Student: The target is phosphoribosyl-AMP cyclohydrolase from Nitrosospira multiformis: MSDTWLNKVNWSADGLVPVVTQDAISNKVLMVAWMNPEALRLTAQTGEAHYWSRSRKKLWHKGEESGHVQKVKEIRLDCDEDVLLLVVEQVGGVACHTGRHHCFFKKLEQDQWLVTEPVIKNPEEIYGQR

The starting nanobody is: EVQLLESGGGEVQPGGSLRLSCAASGFTFSRSDMSWYRQAPGKQREWVSTIFIDGETFYAESVKGRFTISRDNAKNTLYLQMSSLRAEDTAVYYCATPDEDVRHDIDAYFAYWGQGTLVTVKP

In silico complex, binder last:
């Protein structure tokens, strides 16, 4: 397996890059997370988003247990080569643990953080199945 | 190192009340979602309640209206106020918190668990 394309990424001193993940259907930014080279390789190989958990120091296959995986449509590298954009189909349409489509659901308006996104899948349904 | 220690369990008559506590250390408590789970003998572990960092609370249908989850960020302590207890509430109760990075996952993956505290509701 060639490592040439992986080495084009400007990995931080800790071997990580931030990843912005965008929904291919809604065009909304779903979340921000981190990848190391192995996470990026697996994401490209499997077509499903894998991230690196900094606190657990482990690979994280998004949605593996529930089937709410992120199916990769595009992987893009930014102009400074130190941030990735991942364009995905979010299985189930819900990326956030709060049951919302995306994690950026608080909007700054008039010096206040207002909730602007509906709960699509009730947290009771999310947590009660576990 | 993350540590979670539950207390407050015991025996109680049907219709009684108990307050469970979970003392937390080794992480930024105020920036972490917290949950209670329970496991009855011979059964699968079951979700009870969750409180998010913004204070939103959610409950399993079986405990709605009877249990109240709360937190005291100054004391790094999670609580579960249980009332109108029934025999089916007999279980070991666990507090849990997710990995900071994994909290975006709909799977609600919880990386850290306490040892549990036993609640017995007498028949």
């Amino acid at each position: 397996m060639s490592d040439t394309w992986l080495n084009k990424v400007n990995w931080s001193a800790d071997g990580l890059v931030p990843v912005v993940t965008q929904d291919a259907i809604s065009n909304k930014v779903l979340m921000v997370a981190w990848m190391n080279p192995e996470a990026l390789r697996l994401t490209a190989q499997t077509g499903e988003a894998h991230y690196w958990s900094r606190s657990r120091k482990k690979l994280w296959h998004k949605g593996e247990e529930s089937g709410h995986v992120q199916k990769v449509k595009e992987i893009r590298l930014d102009c400074d080569e130190d941030v990735l954009l991942l364009v995905v189909e979010q299985v189930g349409g819900v990326a956030c643990h709060t049951g919302r489509h995306h994690c950026f659901f608080k909007k700054l308006e008039q010096d206040q953080w207002l909730v602007t996104e509906p709960v699509i899948k009730n947290p009771e349904e999310i947590y009660g199945q576990r | 190192e993350v540590q979670l220690l539950e207390s407050g369990g015991g025996e109680v008559q049907p219709g009684g009340s108990l307050r469970l506590s979970c003392a937390a250390s080794g992480f930024t408590f105020s920036r972490s979602d917290m949950s209670w789970y329970r496991q009855a003998p011979g059964k699968q572990r079951e979700w009870v309640s969750t409180i998010f960092i913004d204070g939103e609370t959610f409950y399993a249908e079986s405990v709605k209206g009877r249990f109240t989850i709360s937190r005291d960020n100054a004391k790094n302590t999670l609580y579960l106020q249980m009332s109108s207890l029934r025999a089916e509430d007999t279980a070991v109760y666990y507090c849990a918190t997710p990995d900071e990075d994994v909290r975006h996952d709909i799977d609600a993956y919880f990386a850290y668990w306490g040892q549990g505290t036993l609640v017995t509701v007498k028949p």

All structures and binding outcomes here are computed predictions, not measurements.

With each chain numbered sequentially, does changing the binder's aspartate 107 to threonine improve, impair or maintain binding?

Tutor: It likely impairs binding. Asp107, in CDR3, hydrogen-bonds to the backbone of target Glu65 and Ser66 and to the Ser66 side chain. Threonine probably cannot replace that carboxylate network, and the variant has no reliable docked structure.

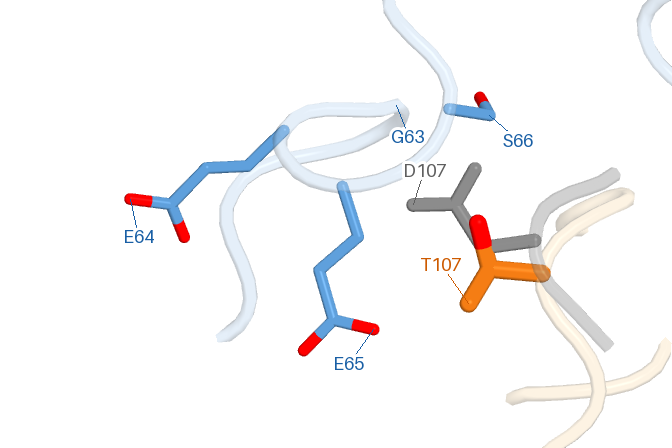
Aspartate 107 to threonine beside target Gly63 through Ser66, with the old side chain gray, the new one orange and the target blue. In every panel, a dashed line is a polar contact in that particular model; a bond that most other predictions lack is treated as absent in the text.

Student: Would aspartate 33 to glutamine, with tyrosine 59 to asparagine, disrupt binding?

Tutor: Yes, predicted binding suffers. The binder's Asp33, in CDR1, hydrogen-bonds to target His97, while its Tyr59, in CDR2, only grazes target Glu124. Losing the histidine bond is a plausible cause, but the changes come together and the new placement is uncertain.

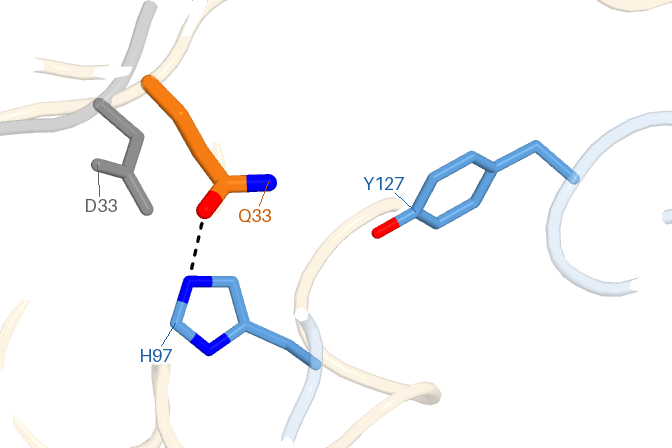
Aspartate 33 to glutamine, with target His97 and Tyr127.

Student: Does phenylalanine 110 to glutamate sacrifice binding strength?

Tutor: No, predicted strength improves. This CDR3 position trades packing against target Tyr127 for a salt bridge with target Arg130. Binder Thr50 now packs against that tyrosine, so the interface may gain a charge pair at little cost in packing. This becomes the working design.

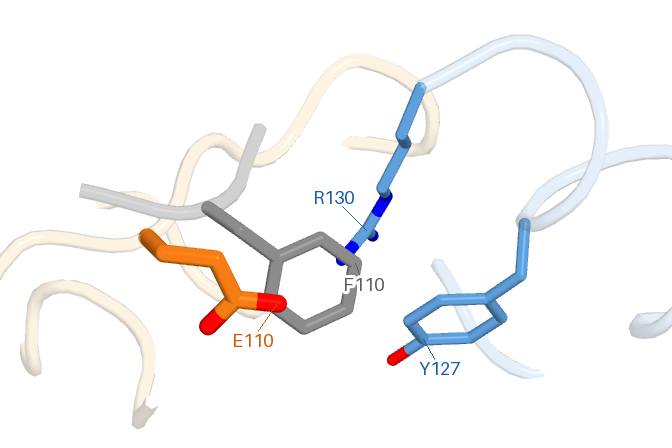
Phenylalanine 110 to glutamate, with target Tyr127 and Arg130.

Student: Would a threonine 50 to methionine variant bind less well than the working design?

Tutor: Probably so, in the prediction. Either side chain at this CDR2 position rests against target Tyr127, but with methionine, binder Phe52 loses its contact with that ring. The longer chain may crowd its neighbor, despite new bonds in CDR3. Threonine stays.

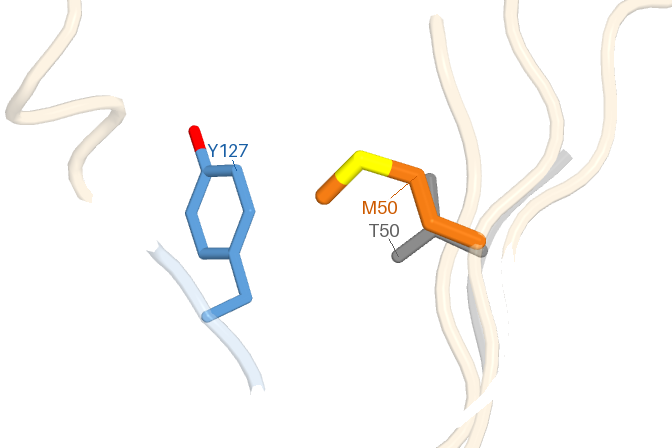
Threonine 50 to methionine, beside target Tyr127.

Student: What is your estimate for aspartate 33 to asparagine plus aspartate 99 to glutamine: improved, impaired or maintained?

Tutor: Likely greatly impaired, with no dependable bound arrangement. Binder Asp99, in CDR3, hydrogen-bonds to target Ser53, Ser55 and the Arg56 backbone, while binder Asp33 holds target His97. Two polar anchors lose their charge at once, so this round cannot divide the blame.

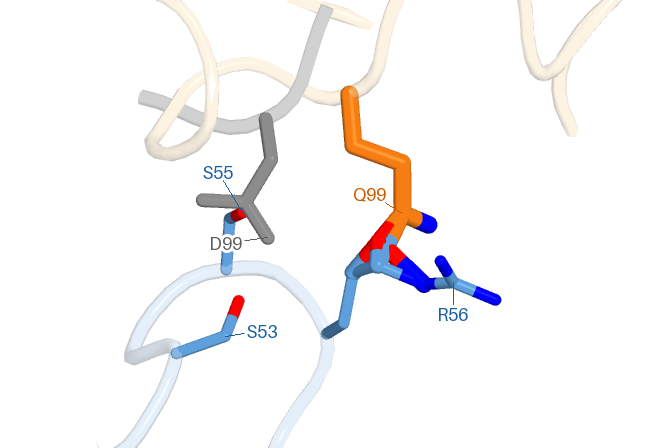
Aspartate 99 to glutamine, with target Ser53, Ser55 and Arg56.

Student: Would valine 102 to leucine disrupt binding?

Tutor: No, modelled binding looks undisturbed. In CDR3, leucine keeps valine's contact with target Trp60 and also reaches target Arg56. Binder Thr50 and Phe52 come away from target Tyr127, however, which may cancel any gain. The change is not kept.

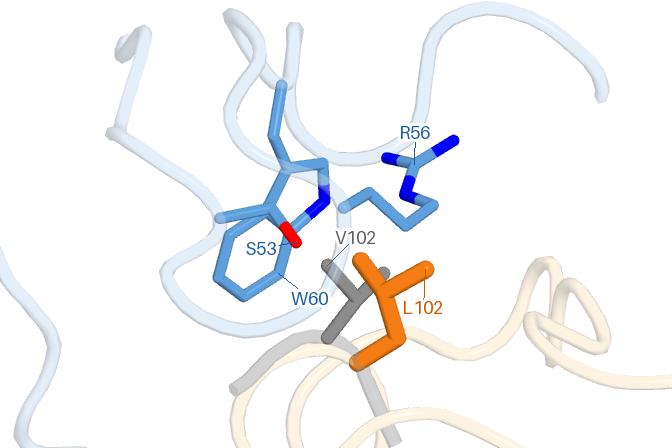
Valine 102 to leucine, with target Ser53, Arg56 and Trp60.

Student: Does pairing valine 102 to leucine with aspartate 33 to asparagine sacrifice strength?

Tutor: Yes, a great deal of predicted strength is lost, and no convincing complex emerges. Leucine alone is tolerated, which points to the binder's Asn33. Asparagine is about the size of aspartate but neutral, suggesting that the bond to target His97 benefits from a charged acceptor.

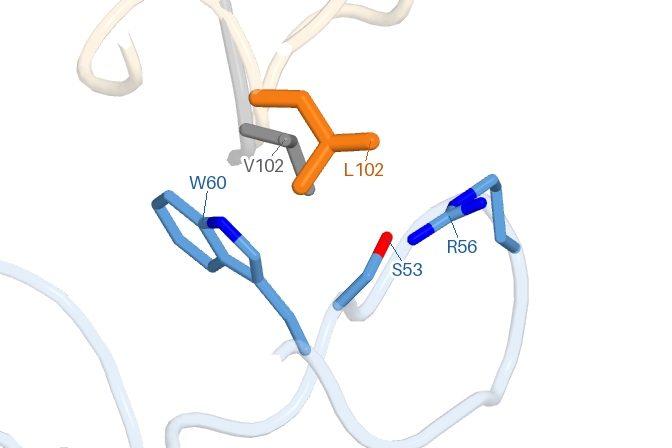
Valine 102 to leucine, near target Arg56 and Trp60.

Student: Would phenylalanine 52 to leucine with valine 102 to phenylalanine bind less well than the working design?

Tutor: No, it is expected to bind about as well. In CDR2, leucine only brushes target His97, Thr98 and Tyr127, where phenylalanine packs. Meanwhile the binder's new Phe102 extends beyond target Trp60 to Met31, Tyr51, Trp52 and Ser53. Neither change is carried forward, as the redistributed packing brings no clear benefit.

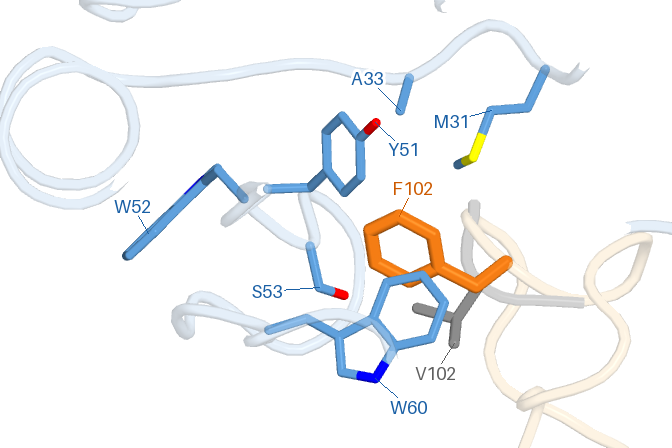
Valine 102 to phenylalanine, among target Met31, Tyr51, Trp52, Ser53 and Trp60.

Student: Do glutamate 100 to threonine and histidine 104 to alanine together improve, impair or maintain binding?

Tutor: They likely impair it. In CDR3, Thr100 gains a hydrogen bond to target Ser55. Ala104 still touches target Met31, but lacks the histidine's packing against target Trp60 and Cys103, and its backbone bonds to target Lys62 instead of His97. Removing the ring may be the cost, though neither change is isolated.

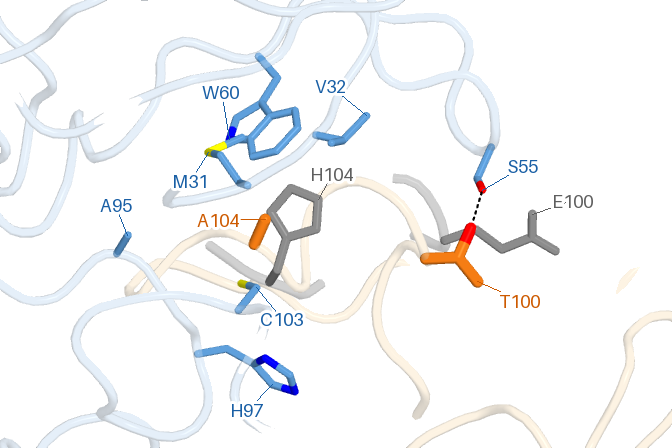
Histidine 104 to alanine and glutamate 100 to threonine, with target Met31, Ser55, Trp60, His97 and Cys103.

Student: Would aspartate 101 to glutamine disrupt binding?

Tutor: Yes, binding is predicted to weaken. Asp101, in CDR3, grips target Arg54 through both a salt bridge and a hydrogen bond to its backbone. Glutamine lies along target Ser53 through Ser55 but makes neither bond, so contact alone seems insufficient here.

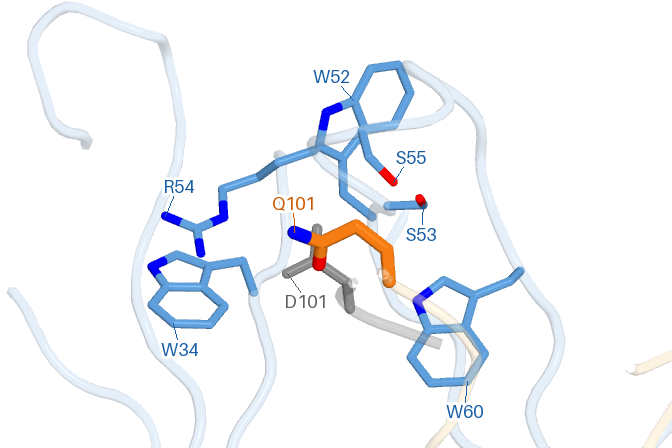
Aspartate 101 to glutamine, with target Ser53, Arg54 and Ser55.

Student: Does aspartate 105 to glutamine sacrifice strength?

Tutor: Yes, the computed loss is large. Asp105, also in CDR3, hydrogen-bonds to target Trp60 and forms a salt bridge with target Lys62. Its short, charged side chain appears suited to serving both partners. With the longer, neutral glutamine, the binder cannot be placed with confidence.

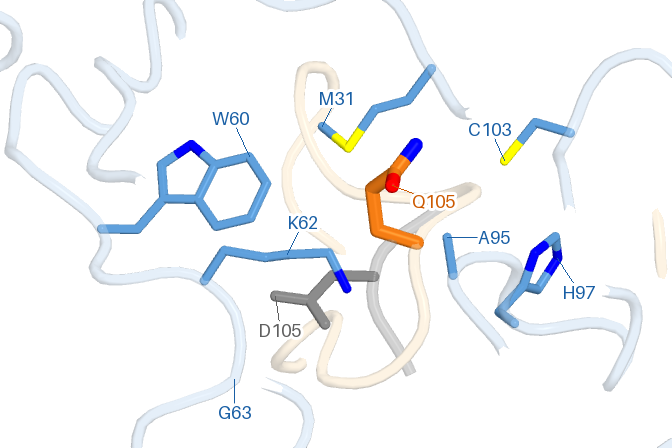
Aspartate 105 to glutamine, with target Trp60, Lys62 and Gly63.

Student: Would valine 102 to alanine plus alanine 108 to glycine bind less well than the working design?

Tutor: No, it is predicted to bind better. The two CDR3 sites do not explain this directly: position 102 gives up packing against target Trp60, and position 108 loses a backbone bond to target Arg130. But binder Glu100 gains a salt bridge to target Arg54, and binder Asp101 meets target Trp60. Smaller residues may let the loop settle better. Both changes enter the working design, their separate effects unknown.

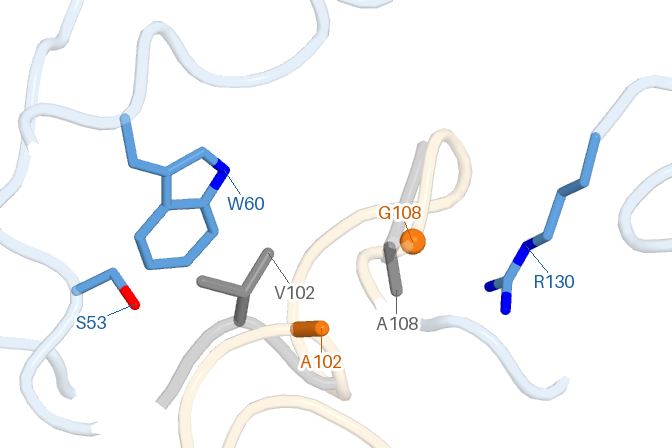
Valine 102 to alanine and alanine 108 to glycine, with target Ser53, Trp60 and Arg130.

Student: Estimate whether arginine 103 to methionine improves, impairs or maintains binding.

Tutor: It likely improves binding. Both residues pack against target His97 from CDR3, and methionine actually loses the backbone hydrogen bonds there, so the contacts leave the gain unexplained. An uncharged chain may simply be easier to bury. Met103 joins the working design.

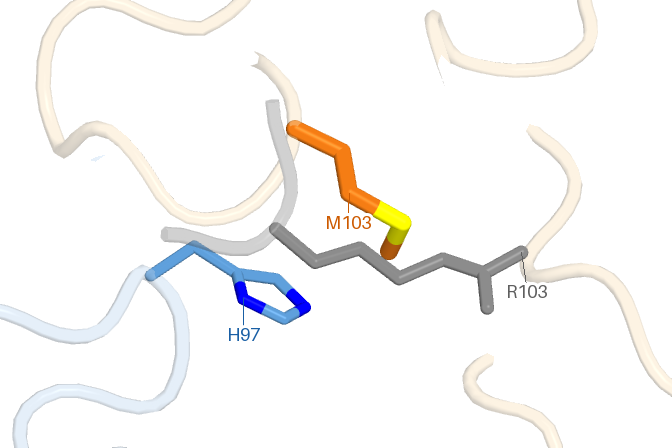
Arginine 103 to methionine, beside target His97.

Student: Would phenylalanine 52 to leucine, on its own, disrupt binding?

Tutor: No, predicted binding is about the same. Leucine retains packing with target Thr98 but not His97 or Tyr127. The binder shifts, and its framework Tyr37 and Arg45 bond to the backbone of target Tyr127 and Arg130, perhaps compensating. Phenylalanine stays.

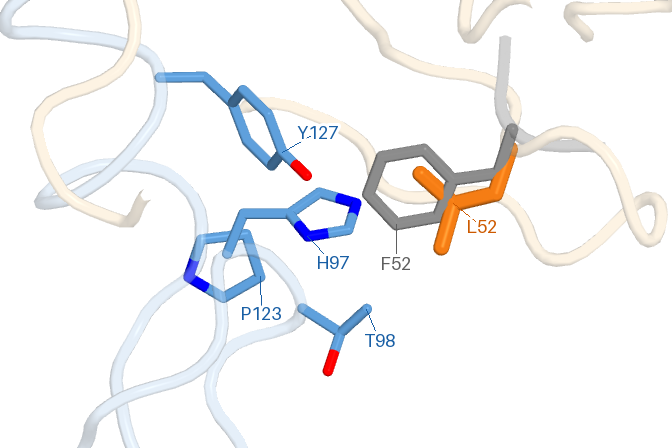
Phenylalanine 52 to leucine, with target His97, Thr98, Pro123 and Tyr127.

Student: Does alanine 102 to phenylalanine, with methionine 103 to aspartate, sacrifice strength?

Tutor: Yes, modelled strength falls. Binder Ala102 now rests against target Trp60, and phenylalanine adds target Arg56, while aspartate keeps contact with target His97. However, binder Glu100 loses its salt bridge to target Arg54, and binder Asp101 loses packing. Bulk may unsettle the loop, or another acid may be unwelcome; this round cannot say which.

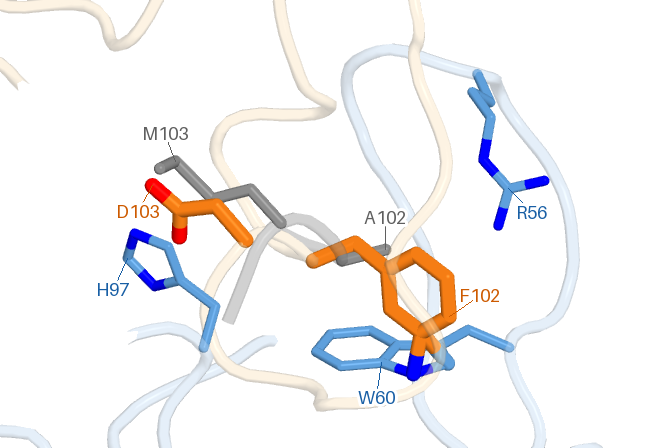
Alanine 102 to phenylalanine and methionine 103 to aspartate, with target Arg56, Trp60 and His97.

Student: Would a glutamate 100 to leucine variant bind less well than the working design?

Tutor: No, about as well, by prediction. Leucine drops the salt bridge to target Arg54 but keeps the backbone bond to target Ser55. That bridge may be dispensable because binder Asp101 already pairs with the same arginine. Glutamate is retained.

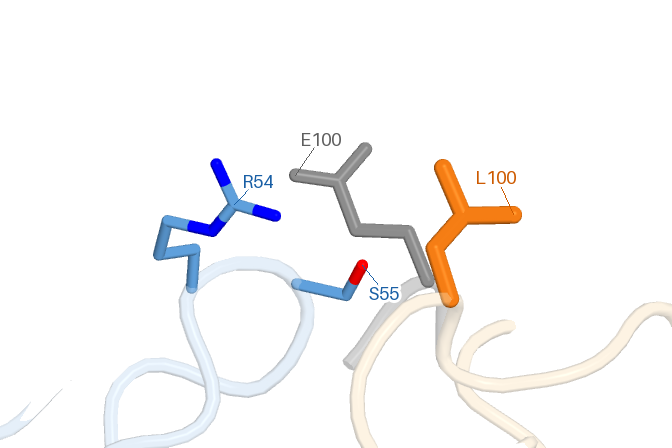
Glutamate 100 to leucine, with target Arg54 and Ser55.

Student: Does serine 35 to alanine improve, impair or maintain binding?

Tutor: It likely impairs it. Ser35, in CDR1, only skims target Tyr127, and alanine makes no lasting contact, which explains little. Binder Tyr109 does lose its packing against target Trp60, so the hydroxyl might support CDR3 indirectly.

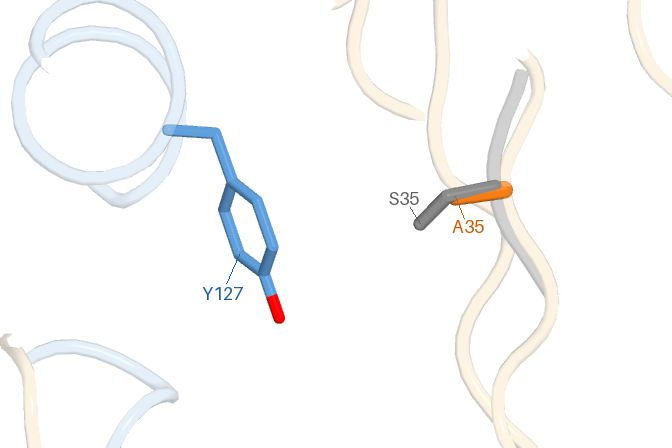
Serine 35 to alanine, near target Tyr127.

Student: Would aspartate 105 to leucine with glutamate 110 to tryptophan disrupt binding?

Tutor: Yes, severely, in the prediction. Leucine still touches target Trp60 but loses the hydrogen bonds to it and to target Gly63, along with the salt bridge to target Lys62. Binder Glu110 by now only grazes target Arg56 and Arg130; tryptophan packs against target Tyr127, and the binder shifts. The earlier glutamine result makes the loss of binder Asp105 the likelier cause.

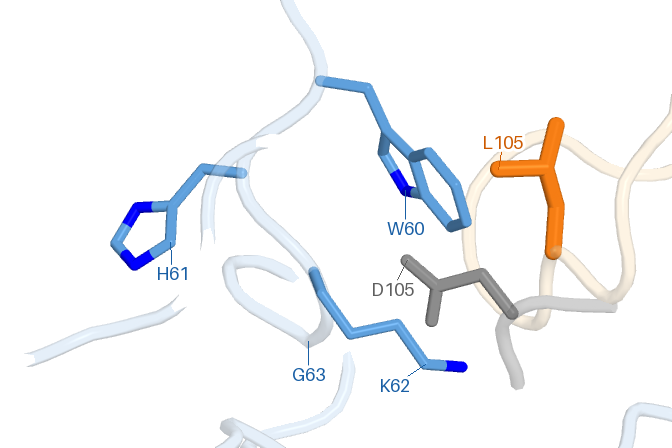
Aspartate 105 to leucine, with target Trp60 through Gly63.

Student: Which design comes out best?

Tutor: The one carrying phenylalanine 110 to glutamate, valine 102 to alanine, alanine 108 to glycine and arginine 103 to methionine. It is predicted to bind far better than the start, with moderate confidence in its interface.

Its sequence is: EVQLLESGGGEVQPGGSLRLSCAASGFTFSRSDMSWYRQAPGKQREWVSTIFIDGETFYAESVKGRFTISRDNAKNTLYLQMSSLRAEDTAVYYCATPDEDAMHDIDGYEAYWGQGTLVTVKP

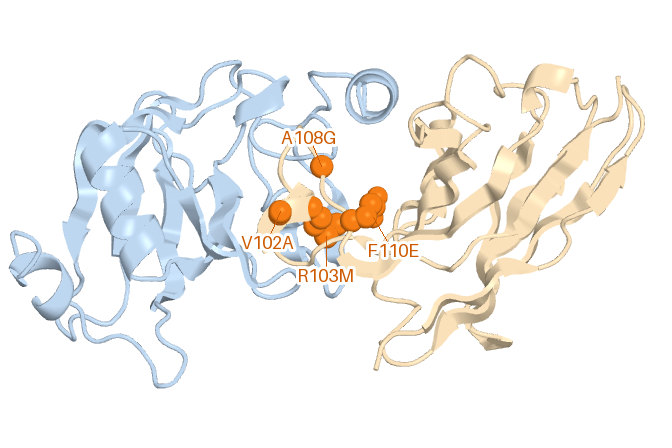
The final complex, with the target pale blue, the binder pale orange and the side chains that differ from the start as orange spheres.

Student: So what does this target want from a binder?

Tutor: The predictions favor short acidic side chains at the polar anchors. Binder Asp101 pairs with target Arg54, binder Asp105 with target Trp60 and Lys62, and binder Asp107 with the target's Gly63 to Ser66 stretch. Replacing any one alone weakens predicted binding. Binder Asp33, facing target His97, also appears important, while the contribution of binder Asp99 is never isolated.

Around these, the favored binder has small residues at 102 and 108 together, methionine at 103, glutamate over phenylalanine at 110, serine at 35 and probably threonine at 50. Its Trp47, Phe52 and Phe58 cover the target helix from Pro123 to Gly128, and leucine is tolerated at binder positions 52 and 100. The predictions argue against neutralizing the anchoring aspartates, possibly against trimming binder His104, and against adding bulk merely to touch more of the target.